# Shaping a minibinder against an Allobacillus tetratricopeptide repeat protein

The target is a tetratricopeptide repeat protein from Allobacillus.

Target sequence: MEEQLNQAMTLRENGELNKSKSLLVELAEIYPFYASINYECAQSLMLVGKESEAVPYFEQALRLGLPSEALADTYIYLSQGYQVIGDQERAIEAFQKGNQLKQEQNKLEQHQRAVDANKVTE

Starting binder sequence: MKKMTEESVAKRLEERGMSFASILFFLAIFFKSLVKSGEASKEEVKKRFSDFLKKYRDKEEDRSPSSKEKTAQAFSIIRKLA

Folding the sequences together gives this model.
Amino acid sequence: MEEQLNQAMTLRENGELNKSKSLLVELAEIYPFYASINYECAQSLMLVGKESEAVPYFEQALRLGLPSEALADTYIYLSQGYQVIGDQERAIEAFQKGNQLKQEQNKLEQHQRAVDANKVTE
Amino acid sequence: MKKMTEESVAKRLEERGMSFASILFFLAIFFKSLVKSGEASKEEVKKRFSDFLKKYRDKEEDRSPSSKEKTAQAFSIIRKLA
């Protein structure tokens, strides 16, 4: 698993996007219950312009659980995929969710900066 | 099923509290999808995007860096259709 995932990431870094995508699609079939593999498979499909095909892999990654820093972007990618499919209702819902998560991330960062700034003052 | 217009999409996003900049970004991708599906030409999409901007330009007064970035992304998407 890890060796093949590393190979797929190296192929992407080298600009061999279709080869990387093919390997990641295969990995997602062999190991369907890893959120990271589903996420990377979906990203490779987005990179080669197959946005509609990426949708089920992003959805599976969400079901399996993604780290909080990846959630907002995943919903924004899903919104784009749903638009290409023509499902504007789901696209709007995903877009709203992604923007809400982005807003919450920004609020947390601003609060932490304010807390850190206050610690300098005695 | 029924096709949505840029006006009906924008209305739905406004009802959900989206900023004008966010609506422009979503609409740029909406227009891109119409070109990809063959439902609209690149020239038609550019005109429809311009007409939408002209109609709604006086409503947007948010000048935050985030709003400017989203607006710039929307223009970039439409420009790259050429």

Every structure described here, and every gain, loss or lack of change, is computed rather than measured.

## The surface around target I92 and F95

The first step substitutes R16Y, S22L and F26A in the binder and is predicted to be severely damaging. In the parent sequence, R16 hydrogen-bonds to target Q96, S22 lies against target F95, and F26 nestles among target Q83, A91, I92 and F95. The variant cannot be placed reliably. Removing the F26 ring from that largely hydrophobic site is a plausible cause, though the other substitutions may contribute.

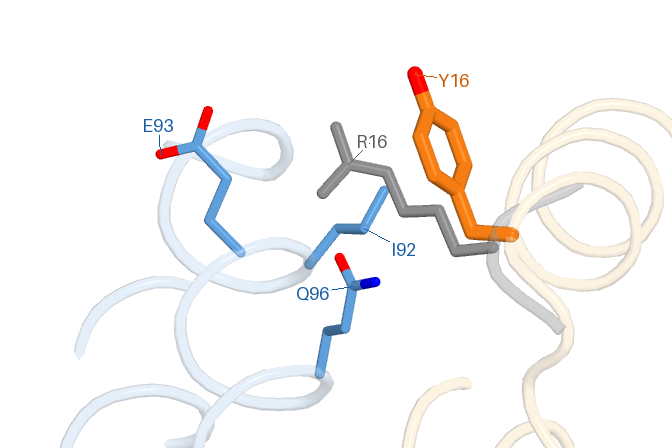
R16Y laid onto the parent's pose, with the old side chain in gray, the new one in orange, and target I92, E93 and Q96 in blue. In every panel, a dashed line is a polar contact in that particular model; a bond that most other predictions lack is treated as absent in the text.

R12F, I29V and F30L come next, and the prediction is again strongly damaging. Binder R12 ordinarily forms a salt bridge with target E89, while I29 meets target Q80 and Q83 and F30 rests on target Q88. No dependable binding mode remains, so the lost charge cannot be separated from the effect of the smaller side chains.

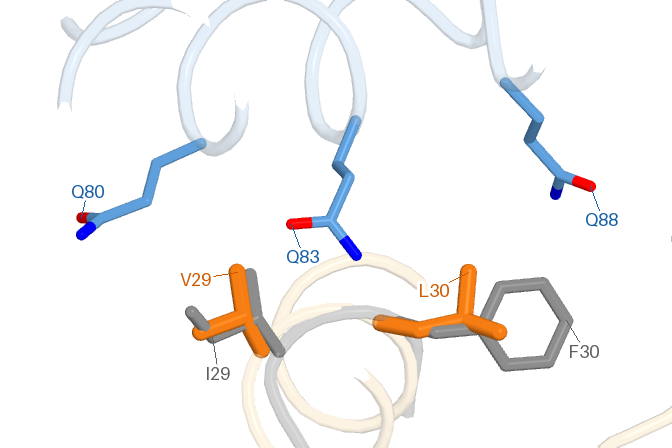
I29V and F30L with target Q80, Q83 and Q88.

Step 3 makes L13V alone, which is predicted to be very damaging. From the binder's first helix, L13 reaches target I92 and F95; with valine, the complex has no trustworthy arrangement. Valine is shorter, branched at the beta carbon and less comfortable in a helix, so it may fail to fill this space or may unsettle the helix itself.

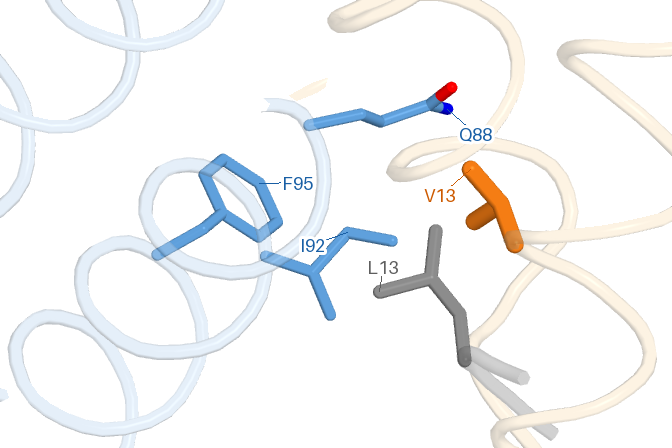
L13V beside target Q88, I92 and F95.

## Target glutamines Q80, Q88 and Q96

The substitution I29H, in the binder's second helix, is predicted to be advantageous. Isoleucine only leans on target Q80 and Q83, whereas histidine both touches Q80 and hydrogen-bonds to it. Nearby, binder S33 comes against target Q83, and the backbone hydrogen bond to Q83 passes from binder F30 to F26. A polar ring seems to suit these amides better than a hydrocarbon does. H29 joins the parent sequence.

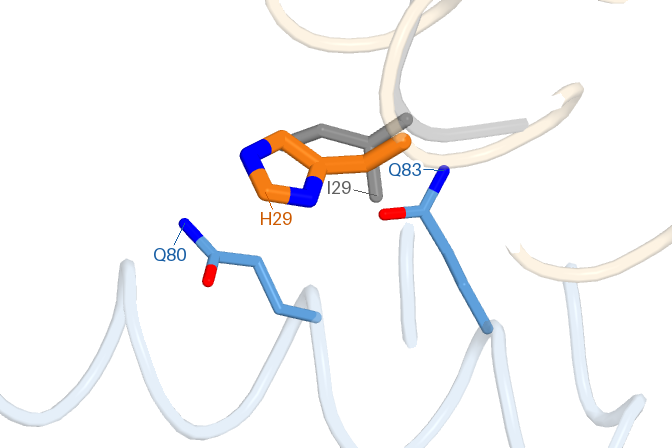
I29H with target Q80 and Q83.

Combining L13I, R16K and K36A is predicted to be damaging. I13 still touches target I92, and K16 retains the arginine's contacts with target I92 and Q96. A36, however, gives up a salt bridge to target E51 and a hydrogen bond to the backbone of target G49, and binder H29 loses its hydrogen bond to Q80. These polar losses are the likeliest explanation, although no substitution is isolated.

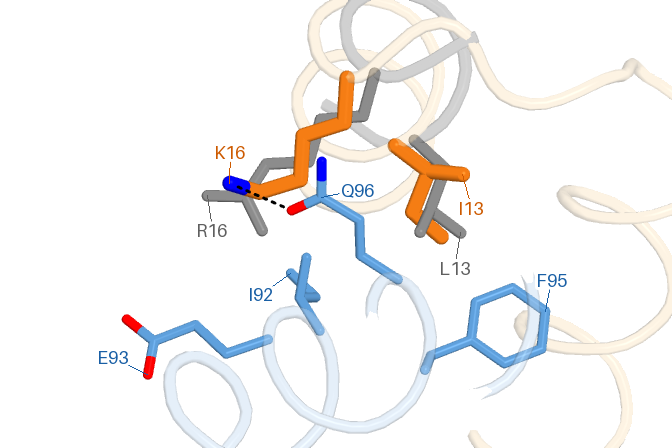
R16K and L13I facing target I92, E93, F95 and Q96.

In step 6, R12F, R16K and M18I are together predicted to be severely damaging. Phenylalanine cannot replace the R12 salt bridge to target E89, and isoleucine may fit poorly where the flexible M18 lies across target F95, Q96 and N99. The binder's position becomes uncertain, leaving no new contacts to inspect. R12F is shared with step 2, which makes it a suspect, but it has company both times.

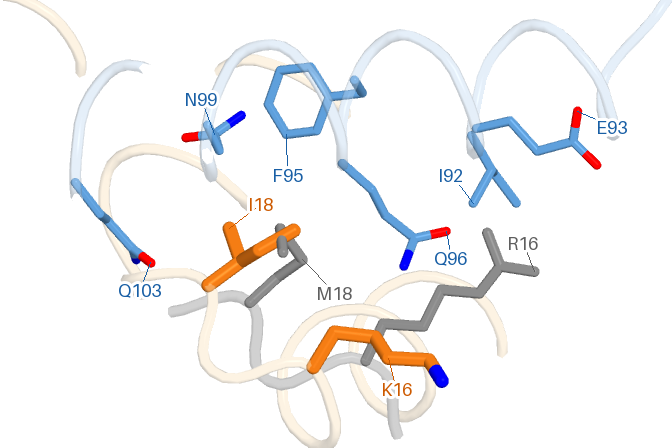
M18I and R16K near target I92, F95, Q96 and N99.

The next step brings R16K, F30Q and R63T, a set predicted to be advantageous. K16 preserves the contacts with target I92 and Q96, and position 63 has no lasting contact before or after. Q30 hydrogen-bonds to target Q88, where phenylalanine merely rested. Binder K3 and the M4 backbone also engage Q88, and S22 gains a hydrogen bond to target N99, although the salt bridge from binder K32 to target E51 goes. The richer network around Q88 may account for the gain. All three substitutions are carried forward.

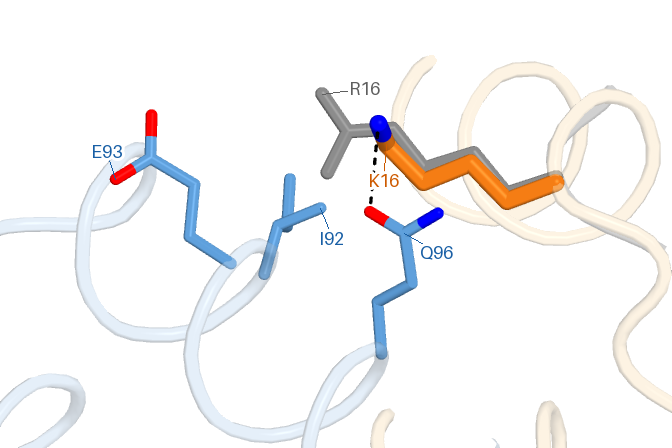
R16K alongside target I92, E93 and Q96.

With F26Y, H29I and K36D, the predicted effect is strongly damaging. No reliable complex emerges, and each substitution offers a possible reason. Tyrosine adds a hydroxyl to the site lined by target A91, I92 and F95, isoleucine cannot make the histidine's hydrogen bond to target Q80, and aspartate puts a negative charge where lysine paired with target E51.

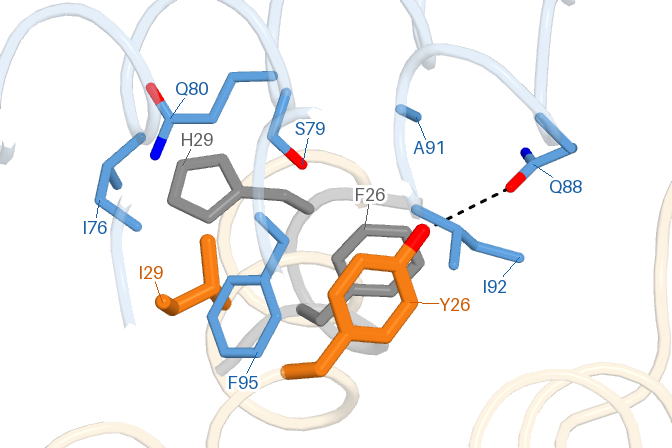
F26Y and H29I among target Q80, A91, I92 and F95.

## The stretch from target Q83 to E89

Step 9 introduces S37N, K55E and S66E and is predicted to be advantageous. None of the old residues holds a steady contact with the target. N37 now hydrogen-bonds to the backbone of target V84, E66 just grazes target N106, and E55 stays out of the interface. The longer reach of asparagine is an attractive explanation, but the added negative charge could also matter. All three enter the parent sequence.

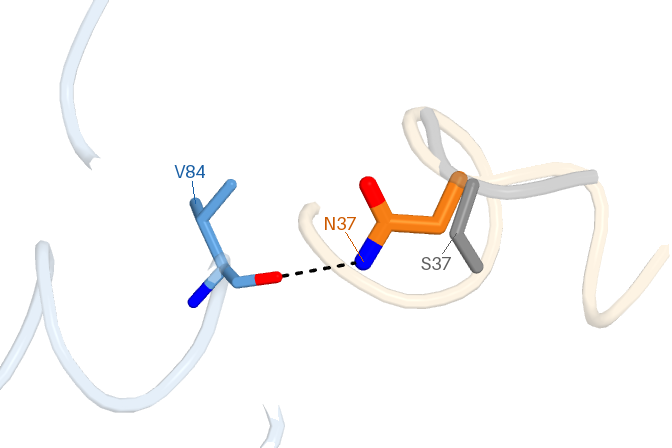
S37N next to target V84.

On its own, Q30R is predicted to be damaging. Locally the arginine looks productive: it keeps a hydrogen bond to target Q88, lies against that residue, and adds a backbone hydrogen bond to target Q83. Binder M4, however, loses both its packing and its backbone hydrogen bond with Q88. The larger side chain probably displaces a neighbor whose contribution outweighs its own.

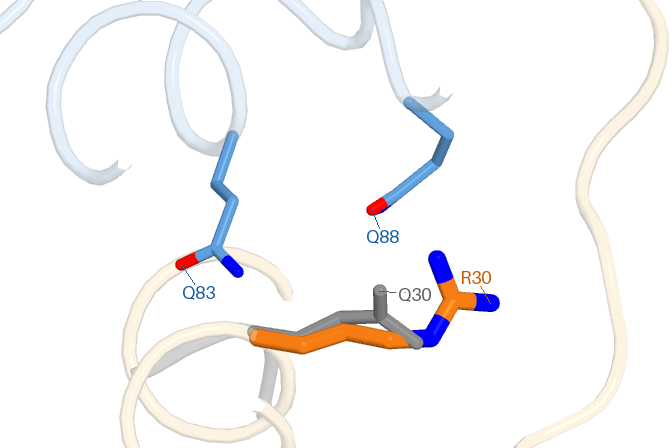
Q30R with target Q83 and Q88.

The substitutions K3M, H29F and N37F are predicted to be highly damaging. Each new side chain finds a surface: M3 on target Q88, F29 across target E51, Q80, Q83 and V84, and F37 on V84. The parent's H29, by now, simply rests against Q80. Yet the binder shifts, the N37 hydrogen bond disappears, and so do those from binder K16 to target Q96 and from binder S33 to the target Q83 backbone. Hydrophobic bulk appears to be a poor exchange for these polar anchors.

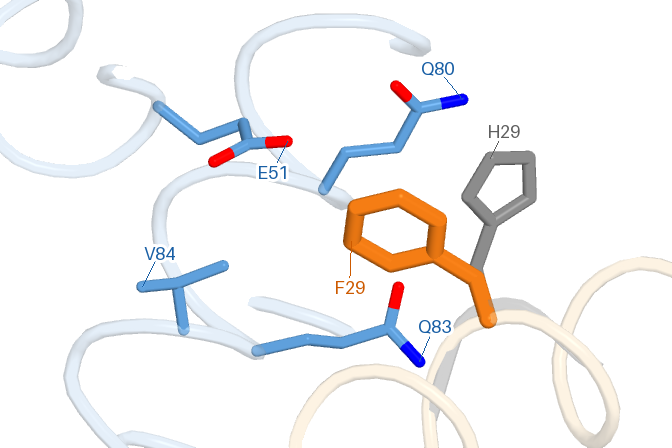
H29F surrounded by target E51, Q80, Q83 and V84.

Step 12, with K16R, H29F and Q30Y, also gives a damaging prediction, though a less severe one. R16 makes the same contacts as lysine, and F29 again spreads over a wider patch. Y30 touches target Q88 without the glutamine's hydrogen bond, and the binder M4 backbone loses its bond to Q88 as well. This echoes Q30R and suggests that large residues at position 30 disturb M4, although F29 may share the blame.

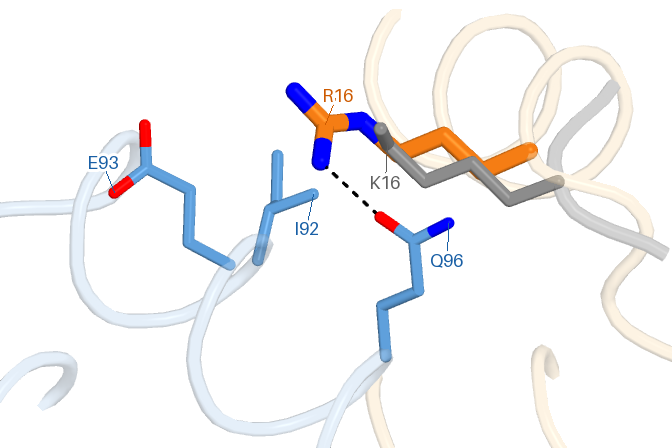
K16R near target I92, E93 and Q96.

V9L is predicted to be tolerated, leaving the design about level. Valine only brushes target Q88, while leucine reaches target I92, but binder Q30 loses its hydrogen bond to Q88. Gain and loss may simply cancel, and the parent sequence keeps V9.

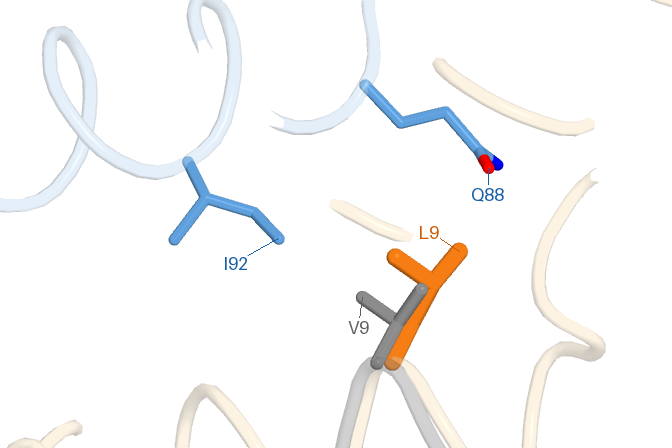
V9L with target Q88 and I92.

## Across the face, from target E51 to N99

For S22A, K32R and S33A, the prediction is that the set is tolerated, with no clear change. The alanines keep the serines' packing, A22 against target F95 and A33 against target Q83 and V84, while dropping the hydrogen bonds to target N99 and the Q83 backbone. R32 turns a glancing contact with target E51 into a salt bridge. Either that compensates or the hydroxyls matter little. The parent sequence stays as it is.

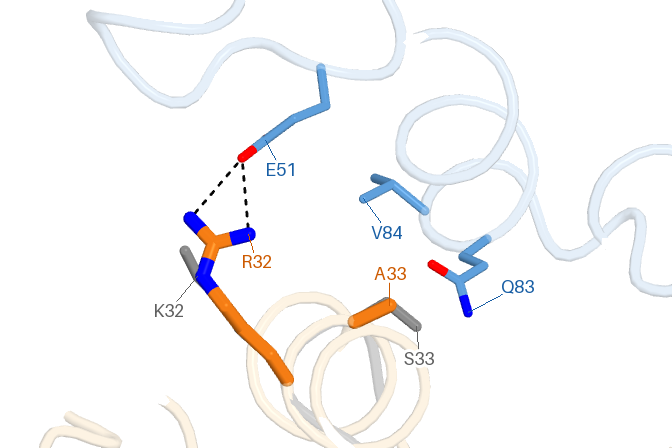
S33A and K32R with target E51, Q83 and V84.

Step 15 combines M4N, R12H and H29N and is predicted to be damaging. N4 lets go of target Q88, and H12 touches target I92 but lacks the salt bridge to target E89. N29 still meets target Q80, while binder K16 loses its contact with I92 and its hydrogen bond to target Q96. The visible losses cluster in and before the binder's first helix, suggesting that the trouble lies there.

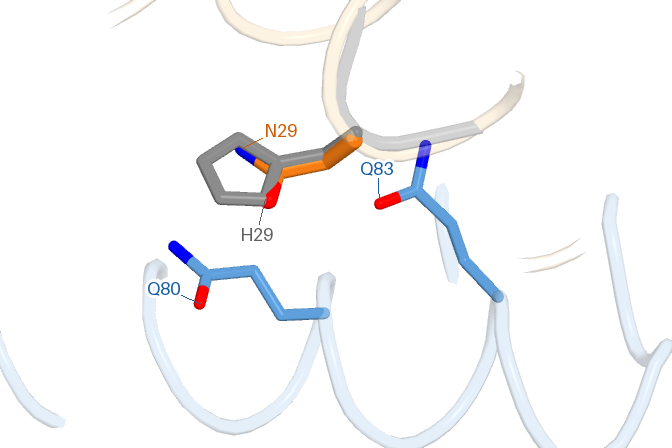
H29N beside target Q80 and Q83.

Together, M18L, F26S and S33L are predicted to be severely damaging. The variant has no convincing placement on the target. As in the first step, a small residue replaces the ring seated among target Q83, A91, I92 and F95, probably leaving a cavity. Leucine could also crowd the space that S33 occupies beside target V84, or fit target F95 less well than M18 does.

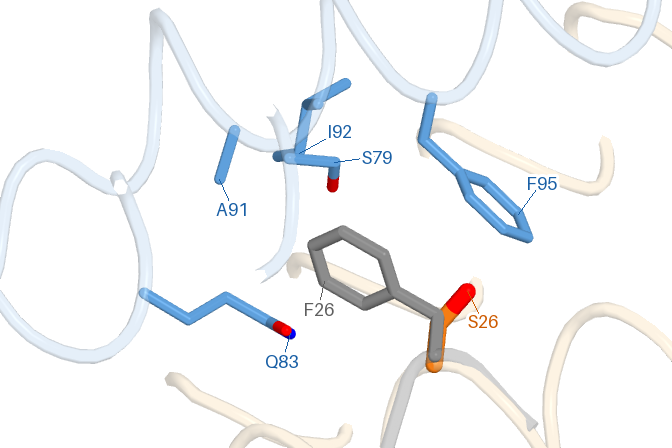
F26S laid onto the parent's pose, with target S79, Q83, A91, I92 and F95.

Step 17 makes F25L, S33M and K36R, with a strongly damaging predicted effect. L25 no longer reaches target I76 and F95. M33 keeps target V84 but loses Q83, and R36 retains the salt bridge to target E51 without the lysine's contacts to target G49 and V84. Hydrogen bonds from binder K16 to target Q96 and from binder S22 to target N99 vanish too, so the disturbance seems to spread along the interface.

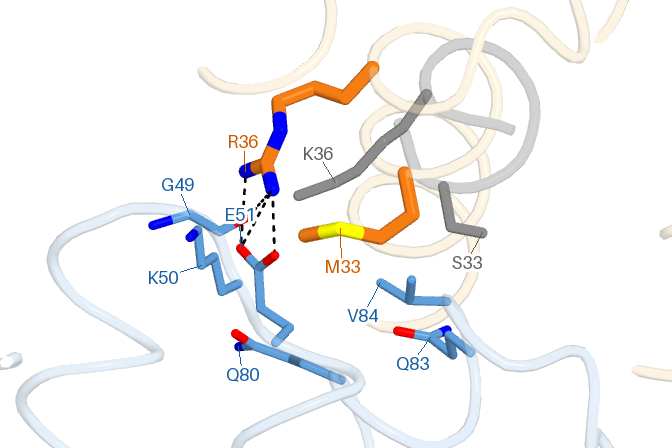
K36R and S33M near target G49, E51, Q83 and V84.

## The interface as a whole

The best design is the one from step 9, carrying R16K, I29H, F30Q, S37N, K55E, R63T and S66E. It is predicted to be far better than the starting binder, and its interface is modelled with confidence.

Final binder sequence: MKKMTEESVAKRLEEKGMSFASILFFLAHQFKSLVKNGEASKEEVKKRFSDFLKEYRDKEEDTSPESKEKTAQAFSIIRKLA

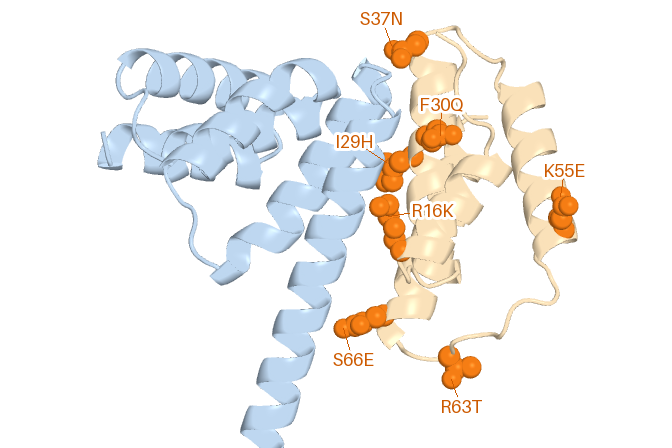
The final complex, with the target in pale blue, the binder in pale orange, and side chains that differ from the start as orange spheres.

The predictions favor a hydrophobic center, with binder L13, M18, F25 and F26 covering the target around I76, A91, I92 and F95. The case for leucine at 13 rests on a single substitution, while that for methionine at 18 and the phenylalanines at 25 and 26 comes from combined ones.

Around this center, they favor polar side chains of moderate size: binder H29 against target Q80, Q30 bonded to target Q88 with room left for M4, and N37 reaching the backbone of target V84. Small residues, serine or alanine, suit binder positions 22 and 33. Long, positively charged side chains fit the edges, with binder R12 paired to target E89, K36 to target E51, and lysine or arginine at 16 bonded to target Q96.

The predictions argue against shrinking the central hydrophobic residues, removing or reversing the charges at binder positions 12 and 36, and adding bulk at 29, 30, 33 or 37. On this target, a side chain that gains contacts of its own can still leave a poorer predicted complex when its neighbors lose their hydrogen bonds.